Side-chain edits in a minibinder against a Staphylococcaceae transcriptional regulatory protein

The target was a transcriptional regulatory protein from Staphylococcaceae.

Target sequence: MKILIVEDDFRIAEMYKEYLLKNAPEDEIHIALNAAESLKTIQNHDINLMLVDIYLPDMHGDKLIENVLKQYPYMNFIVVTASQESEKVKNAMQLGALYYLVKPVKLDKLSETVNDYKKKNVTLSKSIELEQDDIDMYFGRIGTPAVNSLPKGIDPLTLKKIEEVFSNQHEWTSSQLGEHLGTSRTTVRRYLEYMRELGKLTVSQDFGDKGRPEKKYRKNLS

Starting binder sequence: SNFNPETTDPDLLRRLKRVLEQLEREAAREGKPYSAVIDAFLDYVGDNTDFPEDDIYEILYYLLQ

Backbone model:
């Protein structure tokens, strides 16, 4: 896949490139340090995906994306920027951004995001006609990255129920929560571990009491 | 990736910043690409600390700010 990184700090751009190539050495990755270089690269190469910072030295990345989409209406892009302002996120959504990543970026998250797009793009390219499941997978990615990307075996209604339980009691074991919800310990543990991976819960164990350790999941108060 | 600059030894971070700057000067002097700086930094920190590789990338990102 051909990727263009638009980032004015060459050291950061090279770090992104090296990390992405480590995980996908078959990719062709270009770097542009400003909007003018990016437009030249797009004219000379068949770029599939742009990683674009909003803050570029010669124009805002939003304006660059608008200009690119006029000539290349199927160009896909991910915004990678320091801004967390809701208006910047909203504008990126209106322009059709696949994702919005806030600097400093977790590089495993950057790589995961690019790989998720690659999988969806391969699915869309395999057939003139797509099945509904393929279409759902693609649109589940666009618009709400974290919410629409729930792992297999995680039901959004059950996840919401479990999140609400933590509003009433801040600490649960999988046994307690399974009994409370009327579901298996294994099912509940799957949701609790997912929420821990997201940073919503922390885990503690007490080894000092009656000899059997038990994991306690606690809501992360941030 | 569990790197947190607020809980990491500030003397270590200052030392790693100086190492990064020295590697940058050496690469510039020898006409090497910046990827050589990144590789040398990963090797140095990997050899001299217990940080996993993804944390070293996060340290590098922090130091480039």
């Amino acid at each position: 896949m051909k990727i263009l990184i638009v980032e004015d700090d060459f050291r950061i751009a090279e770090m992104y490139k090296e990390y992405l190539l480590k995980n996908a050495p078959e990719d062709e990755i270009h770097i542009a340090l400003n909007a003018a270089e990016s437009l030249k690269t797009i004219q000379n190469h068949d770029i599939n995906l742009m990683l674009v910072d909003i803050y570029l030295p010669d124009m805002h990345g939003d304006k660059l994306i608008e200009n690119v989409l006029k000539q290349y209406p199927y160009m896909n892009f991910i915004v990678v920027t320091a801004s967390q302002e809701s208006e910047k996120v909203k504008n990126a959504m209106q322009l059709g951004a696949l994702y919005y990543l806030v600097k400093p970026v977790k590089l495993d998250k950057l790589s995961e995001t690019v790989n998720d797009y690659k999988k969806k793009n391969v699915t869309l390219s395999k057939s003139i006609e797509l099945e509904q499941d393929d279409i759902d997978m693609y649109f589940g990615r666009i618009g709400t990255p974290a919410v629409n990307s729930l792992p297999k075996g995680i039901d959004p209604l059950t996840l919401k129920k479990i999140e609400e339980v933590f509003s009433n009691q801040h600490e649960w074991t999988s046994s307690q929560l399974g009994e409370h919800l009327g579901t298996s310990r294994t099912t509940v543990r799957r949701y609790l571990e997912y929420m821990r991976e997201l940073g919503k819960l922390t885990v503690s164990q007490d080894f000092g009491d009656k000899g059997r350790p038990e994991k306690k999941y606690r809501k992360n108060l941030s | 990736s569990n790197f947190n600059p607020e809980t990491t030894d500030p003397d270590l971070l200052r030392r790693l910043k100086r190492v990064l700057e020295q590697l940058e000067r050496e690469a510039a002097r020898e006409g090497k690409p910046y990827s050589a700086v990144i590789d040398a930094f990963l090797d140095y920190v990997g050899d001299n600390t217990d940080f996993p590789e993804d944390d070293i990338y996060e340290i590098l990102y922090y130091l480039l700010q």

All structures and effects on binding here are computed predictions, not measurements.

The first mutant carried D39Y, in helix 2 of the binder, which appeared to improve predicted binding to the target. The aspartate had sat close to the target's E18, bringing two negative charges together. The tyrosine instead hydrogen-bonded to E18 and packed against both E18 and the target's T186. Elsewhere, the binder's S35 and E53 gained packing with the target's E18 and K22, respectively. The likely benefit was the exchange of a repelling charge for a neutral ring. D39Y was carried forward in the running best.

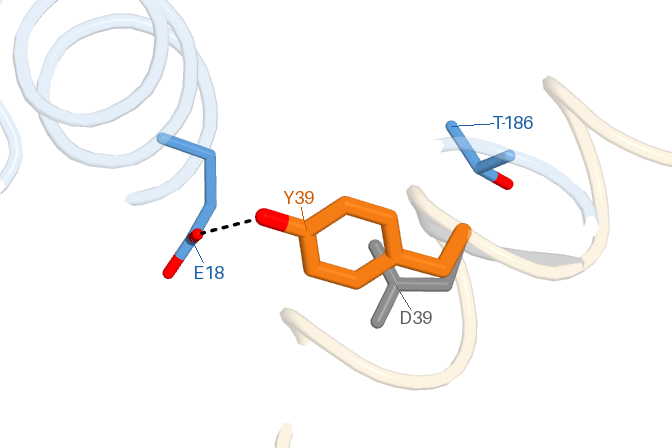
D39Y near the target's E18 and T186, with the old binder laid onto the new pose, the old side chain in gray, the new one in orange and target residues in blue. Throughout, dashed lines are the polar contacts of just the one model drawn; the text goes by what most predictions agree on, which may be fewer bonds.

In the predictions, Y34L in helix 2 appeared to compromise binding severely. The tyrosine had rested against F10, R11 and E14 on a target helix. With leucine there, the binder could not be placed with confidence, so no new contacts could be assigned. Leucine is hydrophobic but lacks a broad, flat face, which suggested that hydrophobicity alone was not enough for this patch. Y34 stayed.

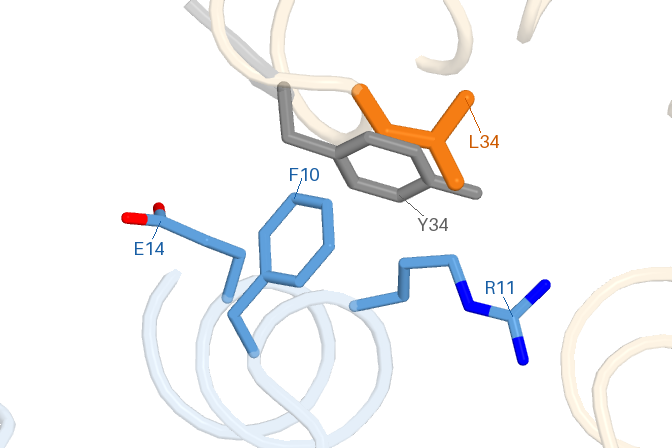
Y34L near the target's F10, R11 and E14, with the mutant laid onto the earlier design's pose.

Y61D, in helix 3, seemed to hurt modelled binding badly. The tyrosine had touched the target's I12, M15, Y16, P104, V105 and L107, and had hydrogen-bonded to Y16 and the backbone of V105. Aspartate kept only the backbone bond and the packing with M15 and P104. Nearby, the binder's E58 traded its contacts with the target's L107 for a salt bridge to K106. A short, charged side chain probably left this largely nonpolar pocket underfilled, and the edit was dropped.

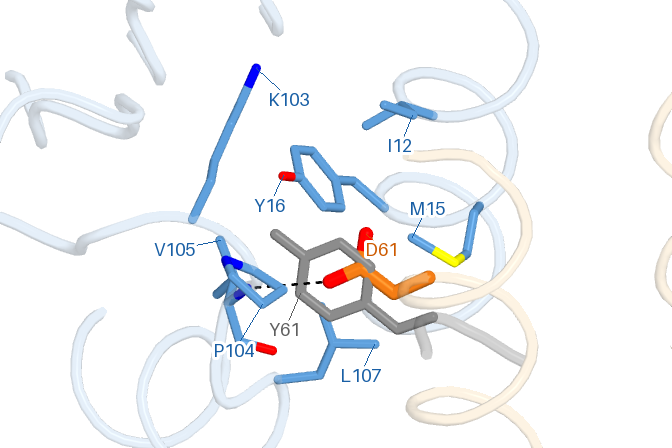
Y61D among the target's I12, M15, Y16, P104, V105 and L107.

R29K, in helix 1, appeared to have no real effect on computed binding. Neither the arginine nor the lysine made a lasting contact with the target. The swap also preserved the positive charge, so there was little for the interface to respond to. The running best kept R29.

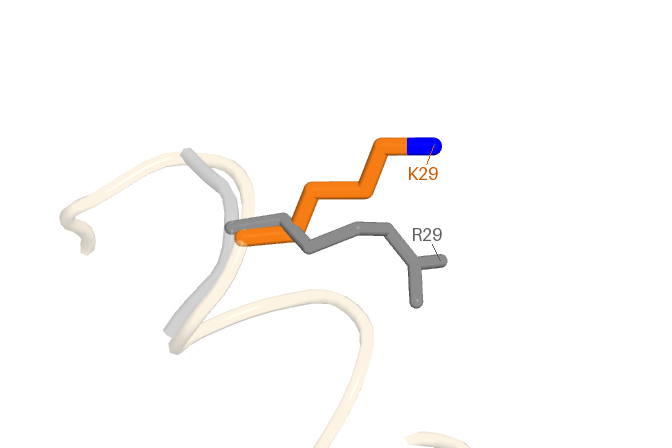
R29K, with no target residue near enough to be drawn.

By the calculation, Y57I in helix 3 appeared to weaken binding greatly. The tyrosine had lain against the target's Y19 and K22, whereas isoleucine reached only Y19. Among other shifts, the binder's E53 stopped packing against K22, and its E58 lost hold of the target's L107. A shorter, branched side chain presumably could not span the surface that the ring had covered. The edit was set aside.

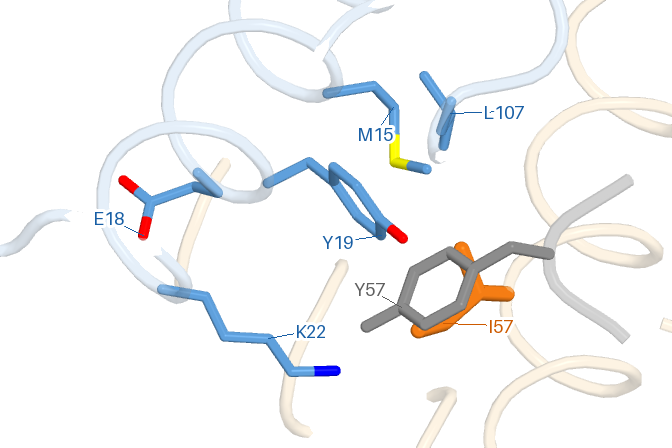
Y57I beside the target's M15, E18, Y19, K22 and L107.

Y57W, at the same position, seemed to help predicted binding. Tryptophan kept the contacts with the target's Y19 and K22 and extended them to M15 and E18, so its larger ring system plausibly covered this helix face more fully. Farther away, the binder's D43 gained a salt bridge to the target's R185 and a backbone hydrogen bond to T186.

There were costs as well. The binder's K17 came near the like-charged R11 of the target, its Y39 lost the hydrogen bond to E18, and its E53 and D54 lost contacts with K22. On balance the gains seemed to outweigh these, and the mutant with D39Y and Y57W became the running best.

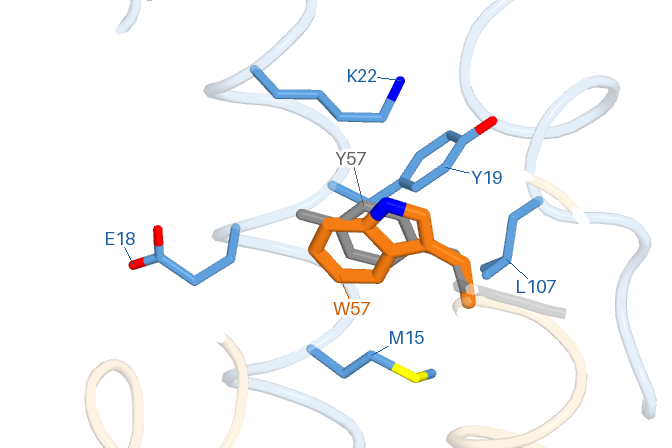
Y57W beside the target's M15, E18, Y19, K22 and L107.

Y39H, in helix 2, appeared to leave modelled binding about where it was. In the running best, the tyrosine packed against the target's E18, and histidine replaced that contact with a hydrogen bond to the same residue. Either ring seemed an acceptable neighbour for the glutamate, perhaps because neither brought a negative charge. Y39 was retained.

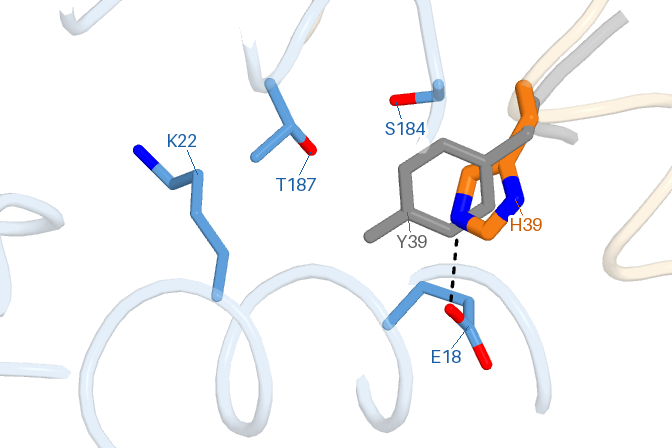
Y39H with the target's E18, K22, S184 and T187.

As computed, L42D in helix 2 appeared to compromise binding heavily. The leucine had leaned on the target's T186, while the aspartate found no stable partner. The binder's neighbouring D43 also lost its hydrogen bonds to T186, and a restored bond between binder Y39 and target E18 did not compensate. The leucine may have seated this stretch of helix so that D43 could reach T186. The edit was not kept.

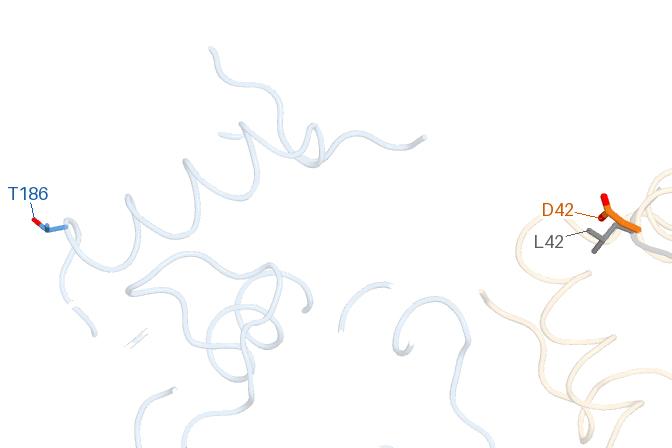
L42D next to the target's T186.

Y34Q, in helix 2, seemed to hurt predicted binding. Glutamine touched the same target residues as tyrosine, F10, R11 and E14, so the contacts alone did not explain the decline. One possibility was that a flexible, polar side chain fitted that surface less snugly than a rigid aromatic ring. The running best was unchanged.

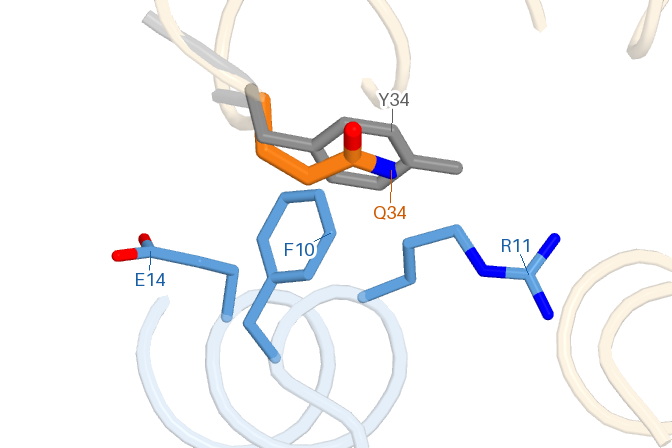
Y34Q alongside the target's F10, R11 and E14.

E24R, in helix 1, appeared to impair modelled binding to the target. The glutamate had formed a salt bridge with the target's R11, and the arginine made no persistent contact. The binder's I38 and L64 also lost their packing with the target's E18 and M15, respectively. Reversing the charge most likely removed a useful attraction to R11, and E24 stayed.

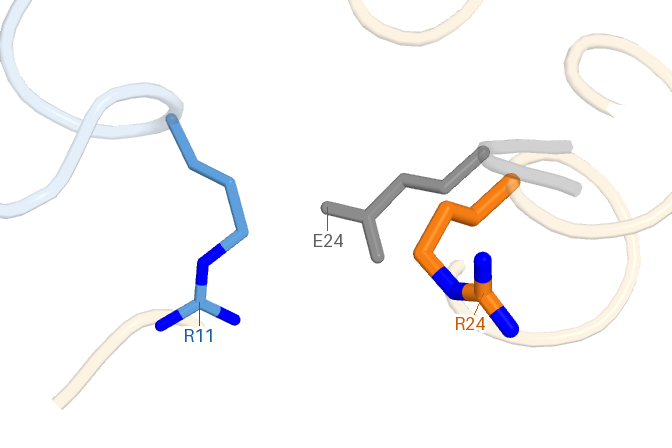
E24R near the target's R11.

In the predictions, L64Y near the end of helix 3 appeared to be neutral. Like leucine, tyrosine packed against the target's R11, I12 and M15, and its backbone added a hydrogen bond to R11. However, the binder's E24 lost its salt bridge to R11, and its I38 lost contact with the target's E18. The site evidently had room for a ring, with gains and losses perhaps cancelling. L64 was retained.

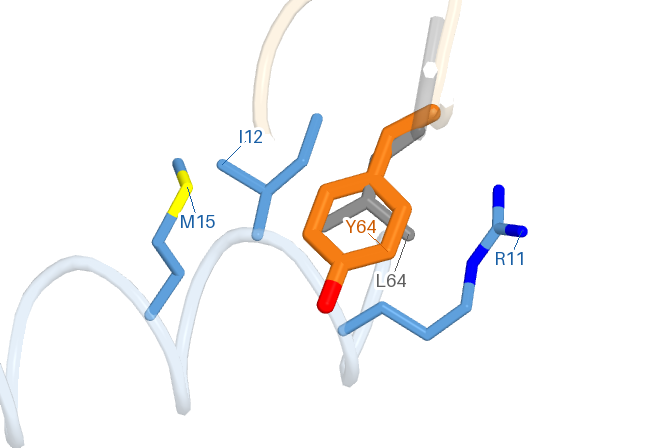
L64Y with the target's R11, I12 and M15.

S35K, in helix 2, seemed not to matter for computed binding. Serine and lysine both lay against the target's E18, and the binder's Y39 regained its hydrogen bond to that residue. A lysine beside a glutamate can form a salt bridge, but none appeared here, so the added charge apparently went unused. The edit was not carried forward.

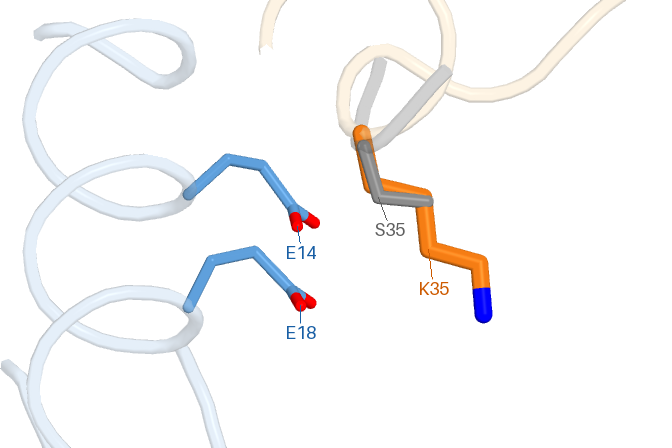
S35K near the target's E14 and E18.

Y39F, in helix 2, appeared to have no appreciable effect on predicted binding. Phenylalanine is tyrosine without the hydroxyl, and it packed against the target's E18 just as tyrosine had. Together with Y39H, this suggested that the earlier gain came from replacing the acid with a ring, and owed little to the hydroxyl. Y39 remained in the running best.

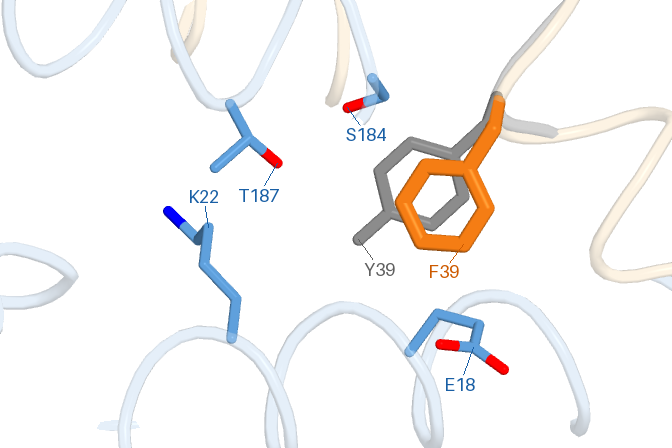
Y39F with the target's E18, K22, S184 and T187.

By the calculation, L23K in helix 1 appeared to be neutral for binding. Neither side chain engaged the target in a sustained way, which probably explained why so large a chemical change was tolerated. The binder's D43 lost a backbone hydrogen bond to the target's T186 at no evident cost. The running best kept L23.

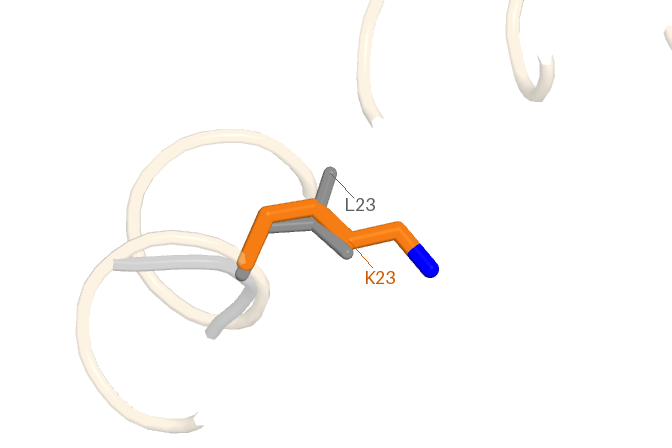
L23K, with no target residue close enough to show.

Y61E, in helix 3, seemed to hurt modelled binding. Glutamate preserved the hydrogen bonds to the target's Y16 and the backbone of V105, and still touched M15, P104 and V105, but it lost the packing with I12 and Y16. The binder's E58 again switched from the target's L107 to K106. Since the hydrogen bonds at position 61 survived, the ring's uncharged bulk was probably what was missed. Glutamate's longer reach may explain why it cost less than aspartate, although the two were made on different running bests. Y61 stayed.

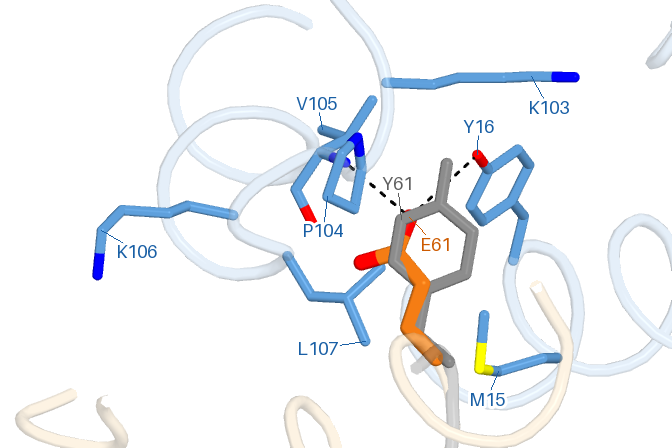
Y61E among the target's M15, Y16, P104, V105, K106 and L107.

I38K, in helix 2, appeared to impair predicted binding drastically. The isoleucine had nestled against the target's E14, M15 and E18. The lysine mutant had no reliable placement on the target, so its contacts could not be read. Although two of those neighbours are acidic, the position probably needed a nonpolar group to meet the methionine and the carbon stems of the glutamates. The edit was discarded.

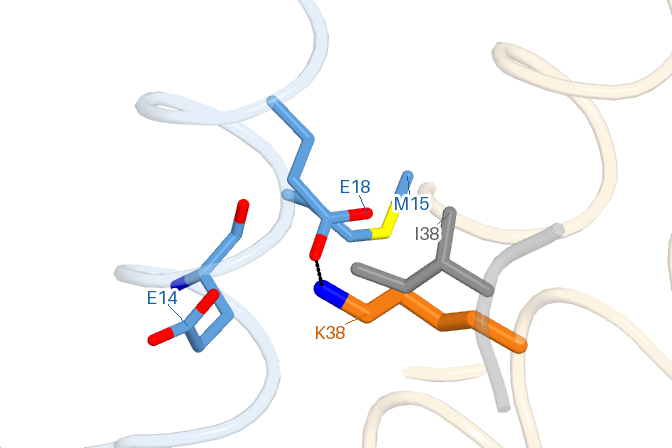
I38K near the target's E14, M15 and E18.

As computed, Y34D in helix 2 appeared to compromise binding severely. Aspartate still touched the target's F10 and E14 but lost the tyrosine's contact with R11, despite their opposite charges. It was probably too small for the patch and poorly suited to lie beside E14. Leucine, glutamine and aspartate had all fallen short here, which pointed to the aromatic ring as the useful feature. Y34 was kept.

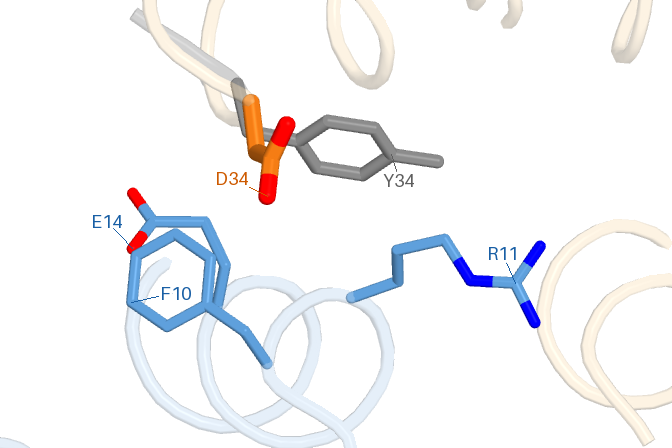
Y34D alongside the target's F10, R11 and E14.

The best design overall carried D39Y and Y57W. It was predicted to bind far better than the starting design, and its interface was modelled with confidence.

Final binder sequence: SNFNPETTDPDLLRRLKRVLEQLEREAAREGKPYSAVIYAFLDYVGDNTDFPEDDIWEILYYLLQ

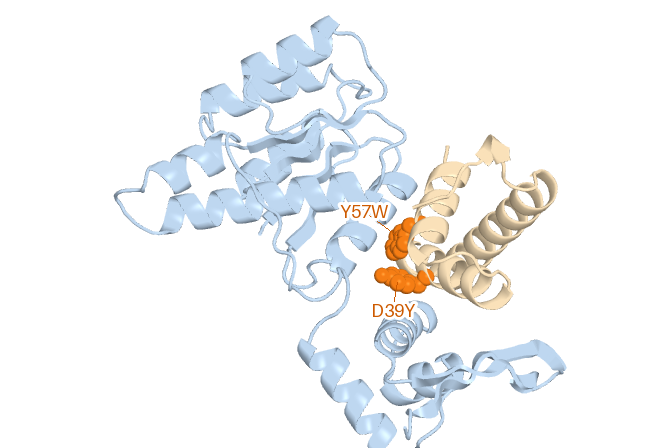
The whole final complex, with the target in pale blue, the binder in pale orange and the side chains changed by D39Y and Y57W as orange spheres.

The predictions favored a binder that covered the target helix running from F10 to K22 with aromatic and nonpolar side chains. On the binder, that meant tyrosine at 34 against the target's F10, R11 and E14, tryptophan at 57 across M15, E18, Y19 and K22, and tyrosine at 61 between that helix and the loop containing P104 and V105. The target's M15 was a shared partner of the binder's I38, W57, L60, Y61 and L64. The nonpolar residues at binder positions 38 and 42 were strongly preferred to the charged ones tried, while 64 accepted leucine or tyrosine.

Around this core, the predictions favored compatible charges: an acid at binder position 24 to pair with the target's R11, and an uncharged ring at 39 beside E18, where tyrosine, phenylalanine and histidine did about equally well. The binder's D43, D47 and E53 also formed salt bridges with the target's patch of R185, R189 and R190, though no edit tested them directly. Lysine at binder positions 23, 29 or 35 offered no predicted gain. The changes to avoid were replacing the rings at 34, 57 or 61 with smaller side chains, putting charge into the packing positions 38, 42 or 61, and setting a like charge at 24 or 39 against the target's R11 or E18.